User: The target is an RNA methyltransferase from Bacteroidota: MQKLPHNDIVRISPNNLSTTERHPIVLLLDNIRSAHNVGSSLRSADGALIEQVILSGYSPSPDHKSAMKTALGAQDFVPWTQSVDPAQTIRDYKKKGYIIAALEITDSPTQVDELSMSHFPLLLIAGNEVNGVSDEIMNLCDLSIEIPQYGAKQSLNVSVAVGIALFNLVERYRSFAQPNLV

The starting nanobody, numbered sequentially, is: QVQLQESGGGLVQPGGSLRLSCAASGLIDSIYAMGWFRQAPGKEREFVAMIKWSGGYTDYADSVKGRFTISRDNGKNTVYLQMDSLKPEDTAVYYCAAKFLYSRDLQGLSTYSSWGQGTQVTVSS

The two are predicted to dock like this:
């Protein structure tokens, strides 16, 4: 087997992104401290072709120089917005029929393979690198998604956890046989 | 297969009320959402309201917001459309429909694949 040269790797043209149906998943990054983690999360969001990314609290802007170093242009392809009031943003998405999921370790986690069609569209929330998702935000969530840990460390870096969760969610959504997906 | 049966249509004066029912049977656990559509003579069938089968989310056409309410009994296989403040423009055959897959277009006629026979609603003075 051979590695594909970079120029042989087929991807959606940037000009075609506006007409491509995105997966019905929104990512809310609440109080992310690191511009590196914001940029990495945007790159994962582009790769998963999700609906959009929302930045709230003191999360660095996606167009900040440091975030762009890890995003590598994804900030120009993934829709993103900023929210001054994440709790209100979450309530607005609930009113639109979104299931609100925290990416957190809790006493009652949901595994991605337990999700059904009724859990979509979904808003996934990732929180602060140290403190996680705040109690106020957790009280607004319908469920928590955990990435099981089998090793010695308690948790993953937030941008790594986001990447795993987004691709798992996309694969779960696509398992429901959607005729309009690329 | 899901079978849908509407009831509750009739003749009513402007400003009056009617309650439509749609009973679902068959493989009802496969339903993503239920909707109401209507078709006036000589017009295309149009979206009225929808409800996720799991509950908790509803959507309405602008022309009926604030006057119509869609609901479902918990644990029952029946969806209701409460129609208040009826106008002559609401005169149509009303159809219940089921949608089995999520799609971003929750109102699109073509995204619903099981349909009832329709019930006539007539609003006239």
């Amino acid at each position: 087997m051979q590695k594909l040269p970079h120029n042989d790797i087929v991807r959606i043209s940037p000009n075609n992104l506006s007409t491509t149906e995105r997966h019905p998943i929104v990512l809310l990054l609440d109080n992310i401290r690191s511009a590196h983690n914001v940029g990495s999360s945007l790159r994962s969001a582009d790769g998963a072709l999700i609906e959009q990314v929302i930045l709230s609290g003191y999360s660095p802007s996606p167009d900040h120089k440091s975030a762009m170093k890890t995003a590598l242009g994804a900030q120009d392809f993934v829709p993103w917005t900023q929210s001054v009031d994440p709790a209100q943003t979450i309530r607005d998405y609930k009113k639109k029929g979104y299931i609100i999921a925290a990416l957190e370790i809790t006493d009652s986690p949901t595994q991605v393979d337990e999700l059904s069609m009724s859990h979509f569209p979904l808003l996934l929330i990732a929180g602060n690198e140290v403190n996680g998702v705040s109690d106020e935000i957790m009280n607004l969530c319908d469920l928590s998604i955990e990435i099981p840990q089998y090793g010695a460390k308690q948790s993953l870096n937030v941008s790594v956890a986001v990447g795993i969760a987004l691709f798992n969610l996309v694969e779960r959504y696509r398992s429901f046989a959607q005729p309009n997906l690329v | 297969q899901v079978q849908l049966q509407e009831s509750g249509g009739g003749l009513v004066q402007p400003g009056g009320s009617l309650r439509l029912s749609c009973a679902a049977s068959g493989l009802i656990d496969s339903i993503y959402a239920m909707g109401w559509f209507r078709q006036a003579p000589g017009k295309e069938r149009e979206f009225v309201a929808m409800i996720k089968w799991s509950g908790g989310y509803t959507d309405y056409a602008d022309s009926v917001k604030g006057r119509f309410t869609i609901s479902r009994d918990n644990g029952k296989n029946t969806v209701y459309l409460q129609m208040d403040s009826l106008k002559p423009e609401d005169t149509a055959v009303y159809y219940c429909a089921a949608k089995f897959l999520y799609s971003r277009d929750l109102q699109g006629l073509s995204t619903y694949s099981s349909w009832g026979q329709g019930t006539q609603v007539t609003v006239s003075s």

Model: All structures and binding outcomes here are predictions from a modelled interface, not measurements.

User: What does the first trial, Tyr57Phe + Leu101Tyr, do?

Model: The starting nanobody cannot be placed reliably, so neither old residue has known contacts. Predicted affinity rises sharply, making this design the incumbent. Phe57, in CDR2, lies against target Lys95, Lys96 and Gly97. Tyr101, in CDR3, meets target Met117, Ala177, Gln178 and Pro179 and hydrogen-bonds to the Ala177 backbone. The rings may anchor separate patches, but neither replacement can be credited alone.

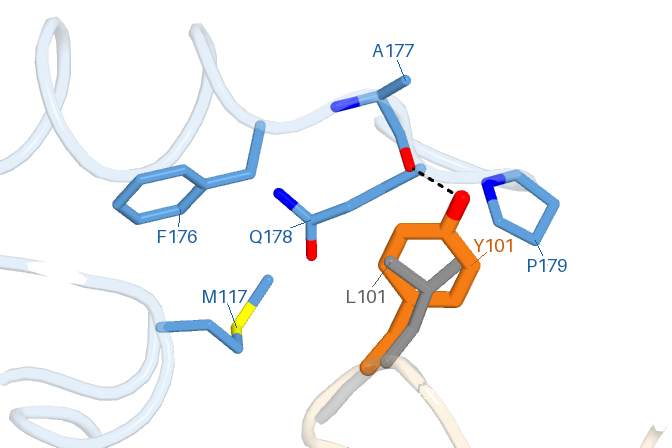
Leu101Tyr, with the old side chain gray, the new one orange, and target Met117 and Phe176 to Pro179 blue. In every panel, a dashed line is a polar contact in that particular model; the text follows the consensus of the predictions, so the two can differ.

User: What about Tyr102Ser + Arg104Trp in CDR3?

Model: Tyr102 rests on target Pro24 and Pro121, while Arg104 forms a salt bridge with target Glu51 and a hydrogen bond to the Arg22 backbone. Predicted affinity falls steeply, and no reliable binding mode remains. Losing the ring against the prolines, losing the charge or adding tryptophan's bulk could each contribute.

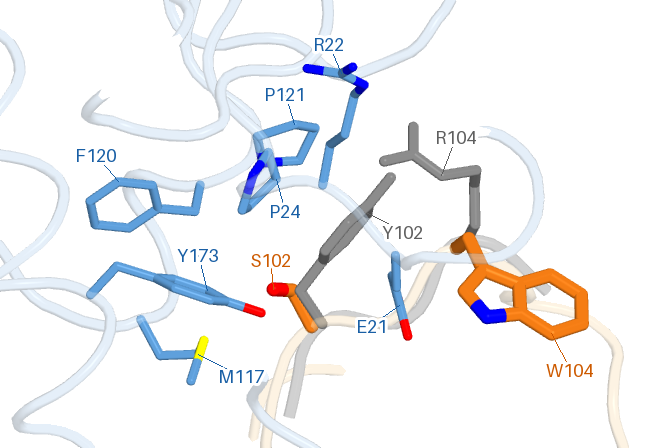
Tyr102Ser + Arg104Trp laid onto the incumbent's pose, near target Arg22, Pro24 and Pro121.

User: And Tyr32Leu + Tyr101Leu?

Model: Tyr32, in CDR1, touches target Met117 and Ser118 and hydrogen-bonds to the Phe120 backbone. Tyr101 covers target Met117 and Ala177 to Pro179. There is a large fall in predicted affinity, with no dependable placement. Leucine probably cannot reproduce the flat aromatic surface at one or both sites.

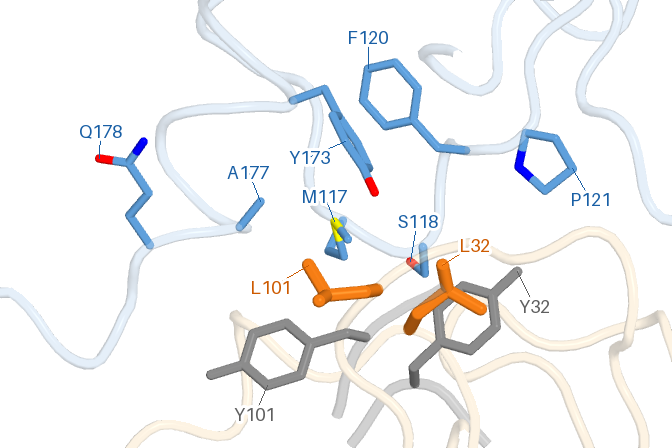
Tyr32Leu + Tyr101Leu beside target Met117, Ser118, Phe120 and Ala177.

User: How does Tyr102Ile fare?

Model: It replaces the ring lying on target Pro24 and Pro121, and predicted affinity falls sharply. Isoleucine reaches both prolines plus target Met117 and Phe120, but the nanobody shifts. Its Asp29 gains contacts with target Ser116 and Met117, and its Ser54 bonds to target Ser118. Meanwhile its Tyr32 and Lys52 lose hydrogen bonds, and its Phe57 leaves target Lys96. The branched side chain may fit only by displacing better interactions.

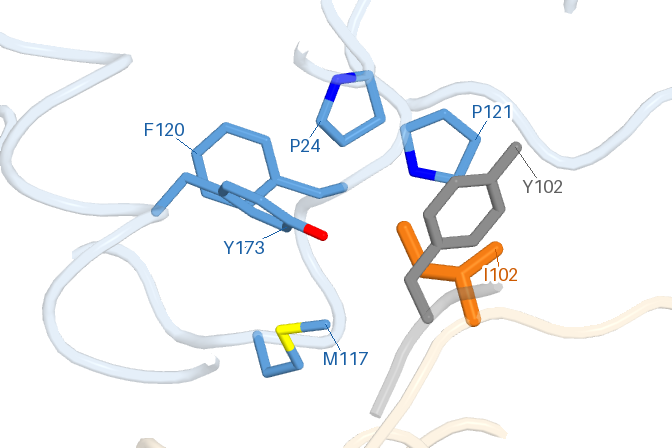
Tyr102Ile among target Pro24, Met117, Phe120 and Pro121.

User: What happens with Phe57Met?

Model: Phe57 spans target Lys95, Lys96 and Gly97 at the end of a helix. With methionine, predicted affinity falls. It retains only the Lys96 and Gly97 contacts, and its flexible chain may settle less firmly than a ring.

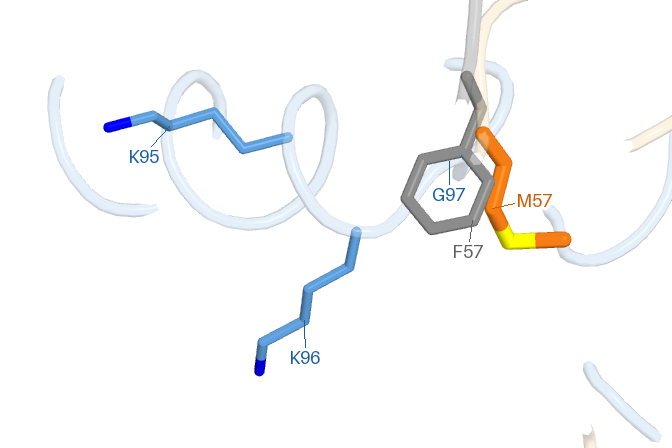
Phe57Met against target Lys95, Lys96 and Gly97.

User: And Lys52Trp + Arg104Asn?

Model: Lys52, in CDR2, touches target Ser118 and hydrogen-bonds to its backbone, while Arg104 engages target Arg22 and Glu51. Predicted affinity falls a long way, leaving the complex uncertain. Tryptophan may be too bulky for the lysine's polar site, though this trial cannot separate the replacements.

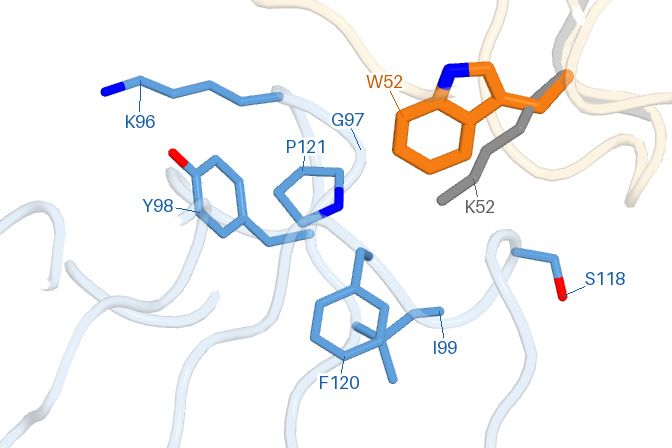
Lys52Trp laid onto the incumbent's pose, near target Gly97, Ile99, Ser118 and Phe120.

User: What does Tyr102His do?

Model: The tyrosine contacts target Pro24 and Pro121. Predicted affinity falls heavily, and the nanobody has no trustworthy position. Prolines stack well against aromatic faces, and histidine's smaller, more polar ring is probably a poor substitute. A need for a broad ring would also fit the serine and isoleucine results.

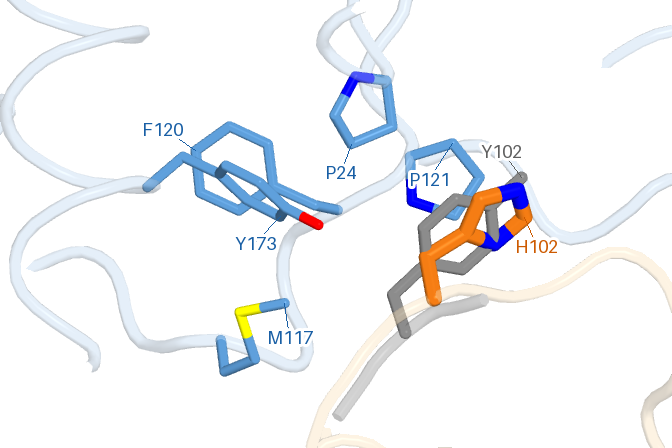
Tyr102His with target Pro24, Phe120, Pro121 and Tyr173.

User: How about Ser54Val in CDR2?

Model: Ser54 only grazes target Ser118. Predicted affinity rises, and this becomes the incumbent. Val54 nestles against target Ile99, Ser118 and His119. The backbones of nanobody Tyr32, Trp53 and Val54 now all hydrogen-bond to target Ser118, although nanobody Arg104 stops leaning on target Glu51. Valine's methyl groups likely fill a partly hydrophobic gap and help seat the neighbouring backbone.

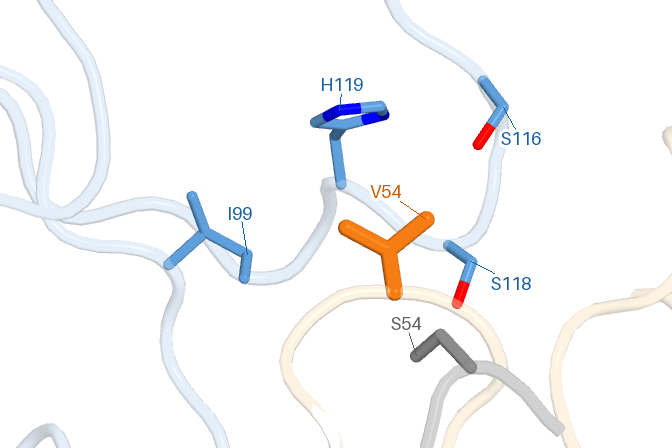
Ser54Val beside target Ile99, Ser118 and His119.

User: What comes of Tyr32Thr + Tyr101Ser?

Model: Tyr32 engages target Met117, Ser118 and Phe120, and Tyr101 lies along target Ala177 to Pro179. Predicted affinity falls far below the incumbent's, with no credible arrangement of the partners. These small polar residues presumably leave much of the rings' space empty, but their shares of the loss are unknown.

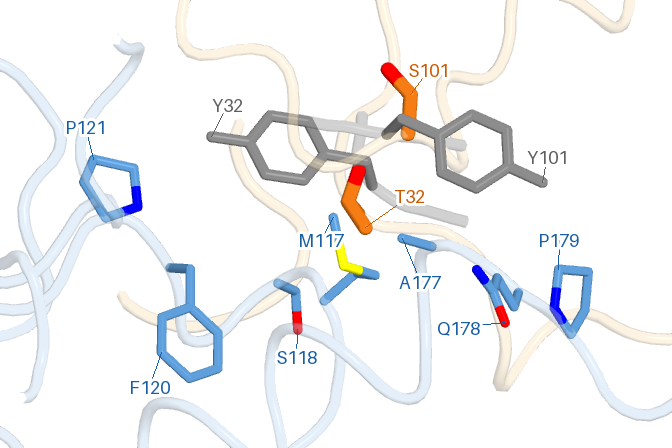
Tyr32Thr + Tyr101Ser near target Met117, Ser118, Phe120 and Ala177 to Pro179.

User: And Phe57Leu?

Model: The ring sits on target Lys95, Lys96 and Gly97. Predicted affinity holds about steady, and the incumbent stays. Leucine keeps the latter two contacts, while nanobody Lys52 loses its close fit against target Ser118. Since leucine and methionine both miss target Lys95, that loss alone cannot explain methionine's result. Leucine's less flexible shape may suit the surface better.

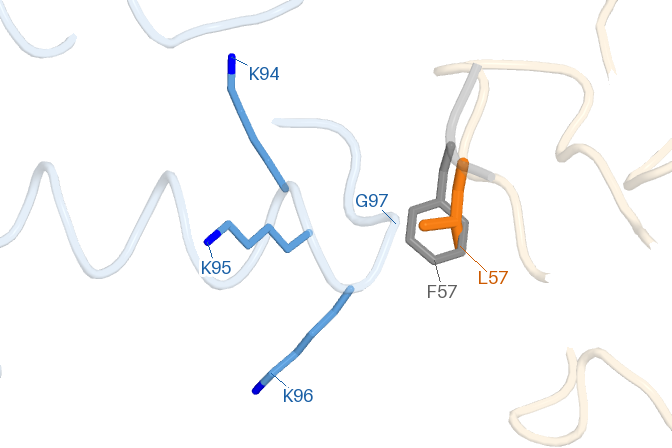
Phe57Leu alongside target Lys94 to Gly97.

User: What is the effect of Lys52Val?

Model: In the incumbent, Lys52 hydrogen-bonds to the backbones of target Gly97, Ser118 and Phe120. Valine brings a steep fall in predicted affinity and no reliable placement. The lysine's charged tip probably ties together backbone carbonyls from two stretches of the target, which a short nonpolar side chain cannot do.

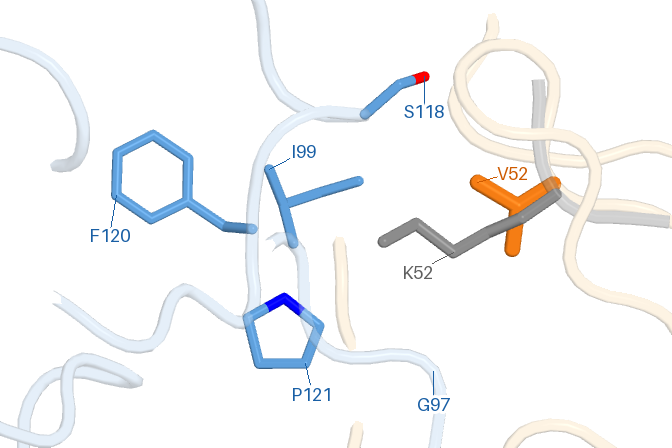
Lys52Val facing target Gly97, Ser118 and Phe120.

User: What about Tyr32Asn?

Model: Tyr32 lies over target Met117 and Ser118, with hydrogen bonds to Ser118 and Phe120. Predicted affinity falls greatly, and the binding mode is unresolved. Asparagine can form hydrogen bonds but offers little nonpolar surface, suggesting that the ring is what matters.

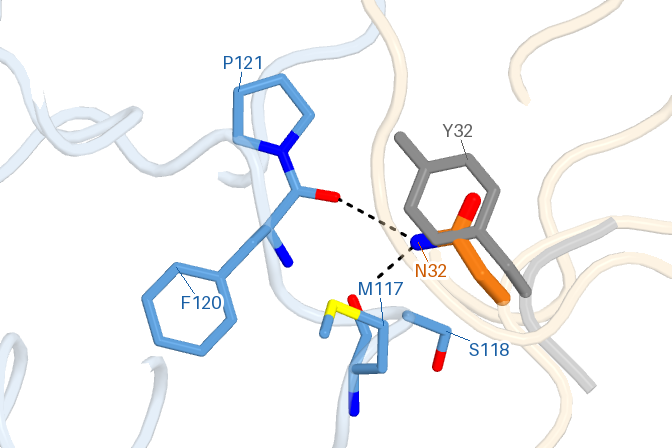
Tyr32Asn next to target Met117, Ser118 and Phe120.

User: How does Lys52Tyr + Phe57Lys turn out?

Model: Lys52 links the target backbone at Gly97, Ser118 and Phe120, and Phe57 covers target Lys95 to Gly97. The fall in predicted affinity is large, with no convincing complex. Tyrosine may disrupt the hydrogen bonds, and the new lysine may be repelled by the target's lysines. Either could be responsible.

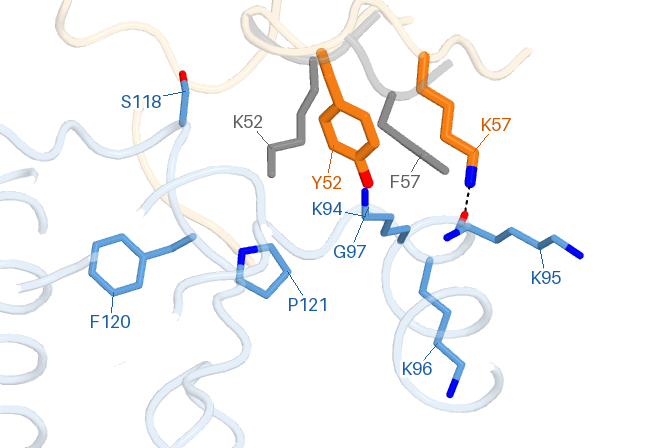
Lys52Tyr + Phe57Lys near target Lys94 to Gly97, Ser118 and Phe120.

User: What about Tyr32Phe?

Model: Tyr32 touches target Met117 and Ser118, bonding to Ser118 through its backbone and to target Phe120 through its hydroxyl. Predicted affinity rises, giving a new incumbent. Phe32 keeps all of these except the Phe120 bond, while nanobody Tyr101 loses its hold on target Ala177 and Gln178. The contacts do not explain the gain. Perhaps the hydroxyl costs more to strip of water than its bond repays.

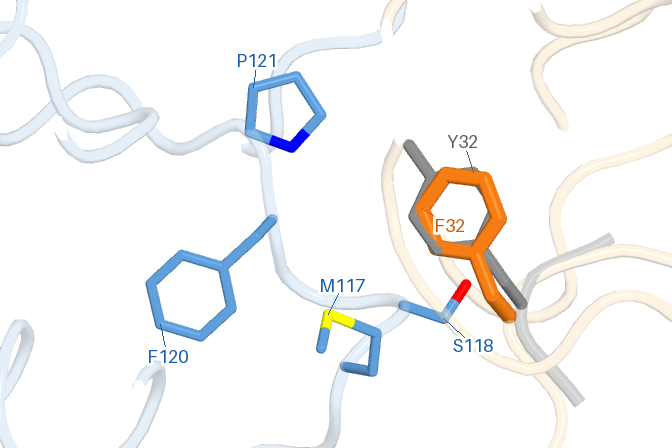
Tyr32Phe beside target Met117, Ser118 and Phe120.

User: And Arg104Pro?

Model: In this incumbent, Arg104 has no lasting contact with the target. Predicted affinity is essentially unchanged, so arginine stays. Proline finds no consistent partner either, though nanobody Tyr101 regains target Ala177 and Gln178, including the hydrogen bond. Position 104 appears to contribute little in this design.

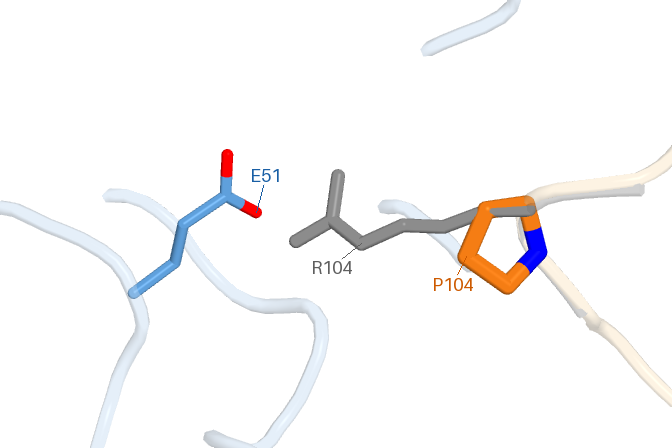
Arg104Pro with target Glu51.

User: What does Val54Leu + Gly55Ser do in CDR2?

Model: Val54 fits against target Ile99, Ser118 and His119, and Gly55 just brushes target Ile99. Predicted affinity falls sharply, and the nanobody cannot be positioned with confidence. Both replacements add bulk, which may crowd the site, and the loop may need glycine's backbone freedom. Their effects are not separated.

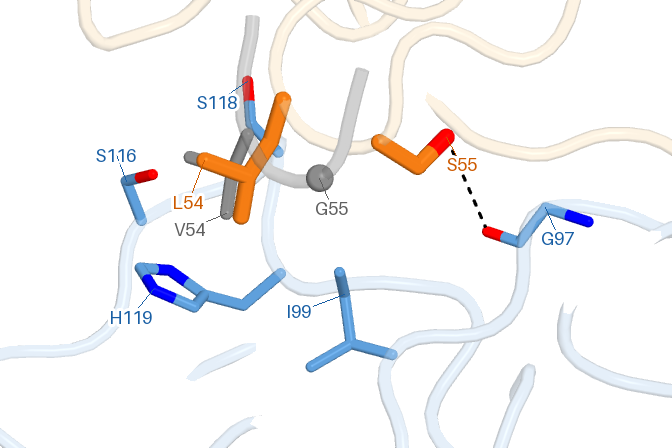
Val54Leu + Gly55Ser near target Gly97, Ile99, Ser118 and His119.

User: And Lys52Tyr alone?

Model: Lys52 still bonds to the target backbone at Gly97, Ser118 and Phe120. Predicted affinity falls steeply, leaving no dependable binding mode even with nanobody Phe57 intact. A rigid ring with one hydroxyl probably cannot replace an ammonium group that donates hydrogen bonds in several directions.

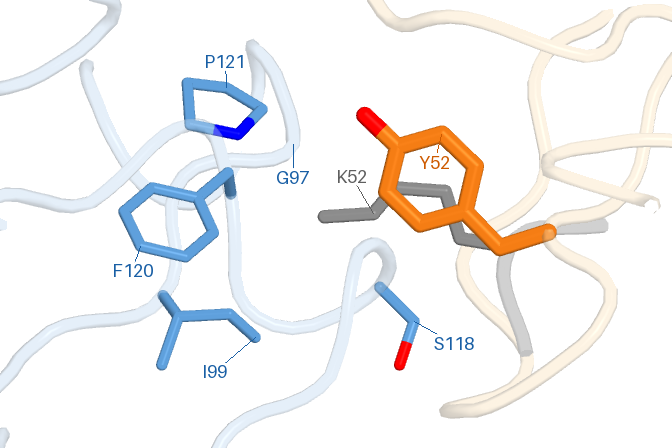
Lys52Tyr facing target Gly97, Ser118 and Phe120.

User: Which design comes out best overall?

Model: The one carrying Tyr32Phe + Ser54Val + Tyr57Phe + Leu101Tyr, whose predicted affinity is far above the starting nanobody's: QVQLQESGGGLVQPGGSLRLSCAASGLIDSIFAMGWFRQAPGKEREFVAMIKWVGGFTDYADSVKGRFTISRDNGKNTVYLQMDSLKPEDTAVYYCAAKFYYSRDLQGLSTYSSWGQGTQVTVSS

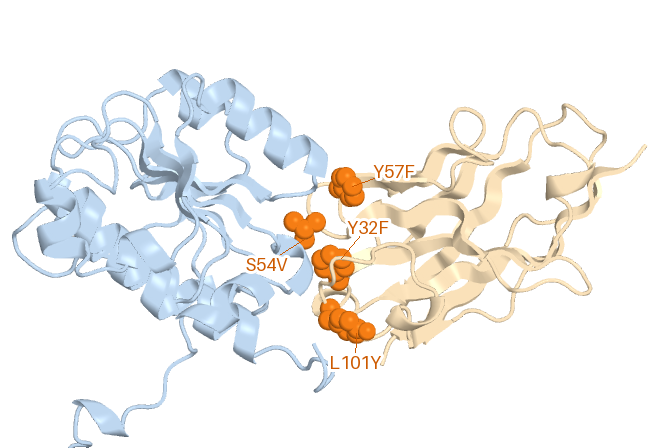
The final complex, with the target pale blue, the nanobody pale orange and the side chains that differ from the start as orange spheres.

User: What does this target want from a binder?

Model: The predictions favor a hydrogen-bonded centre surrounded by nonpolar and aromatic contacts. At the centre, nanobody Lys52 reaches the backbones of target Gly97, Ser118 and Phe120, while the nanobody backbone at 32, 53 and 54 bonds to target Ser118.

Around it, they favor phenylalanine at 32 over target Met117, compact valine at 54 against target Ile99 and His119, and tyrosine at 102 on target Pro24 and Pro121. Position 57 takes phenylalanine or leucine beside target Lys96 and Gly97. Tyrosine at 101, on target Pro179, belongs to the favored design but is never tested alone, and position 104 tolerates proline.

The predictions argue against replacing nanobody Lys52 or Tyr102, removing the ring at 32, putting methionine at 57, or enlarging 54 and 55 together.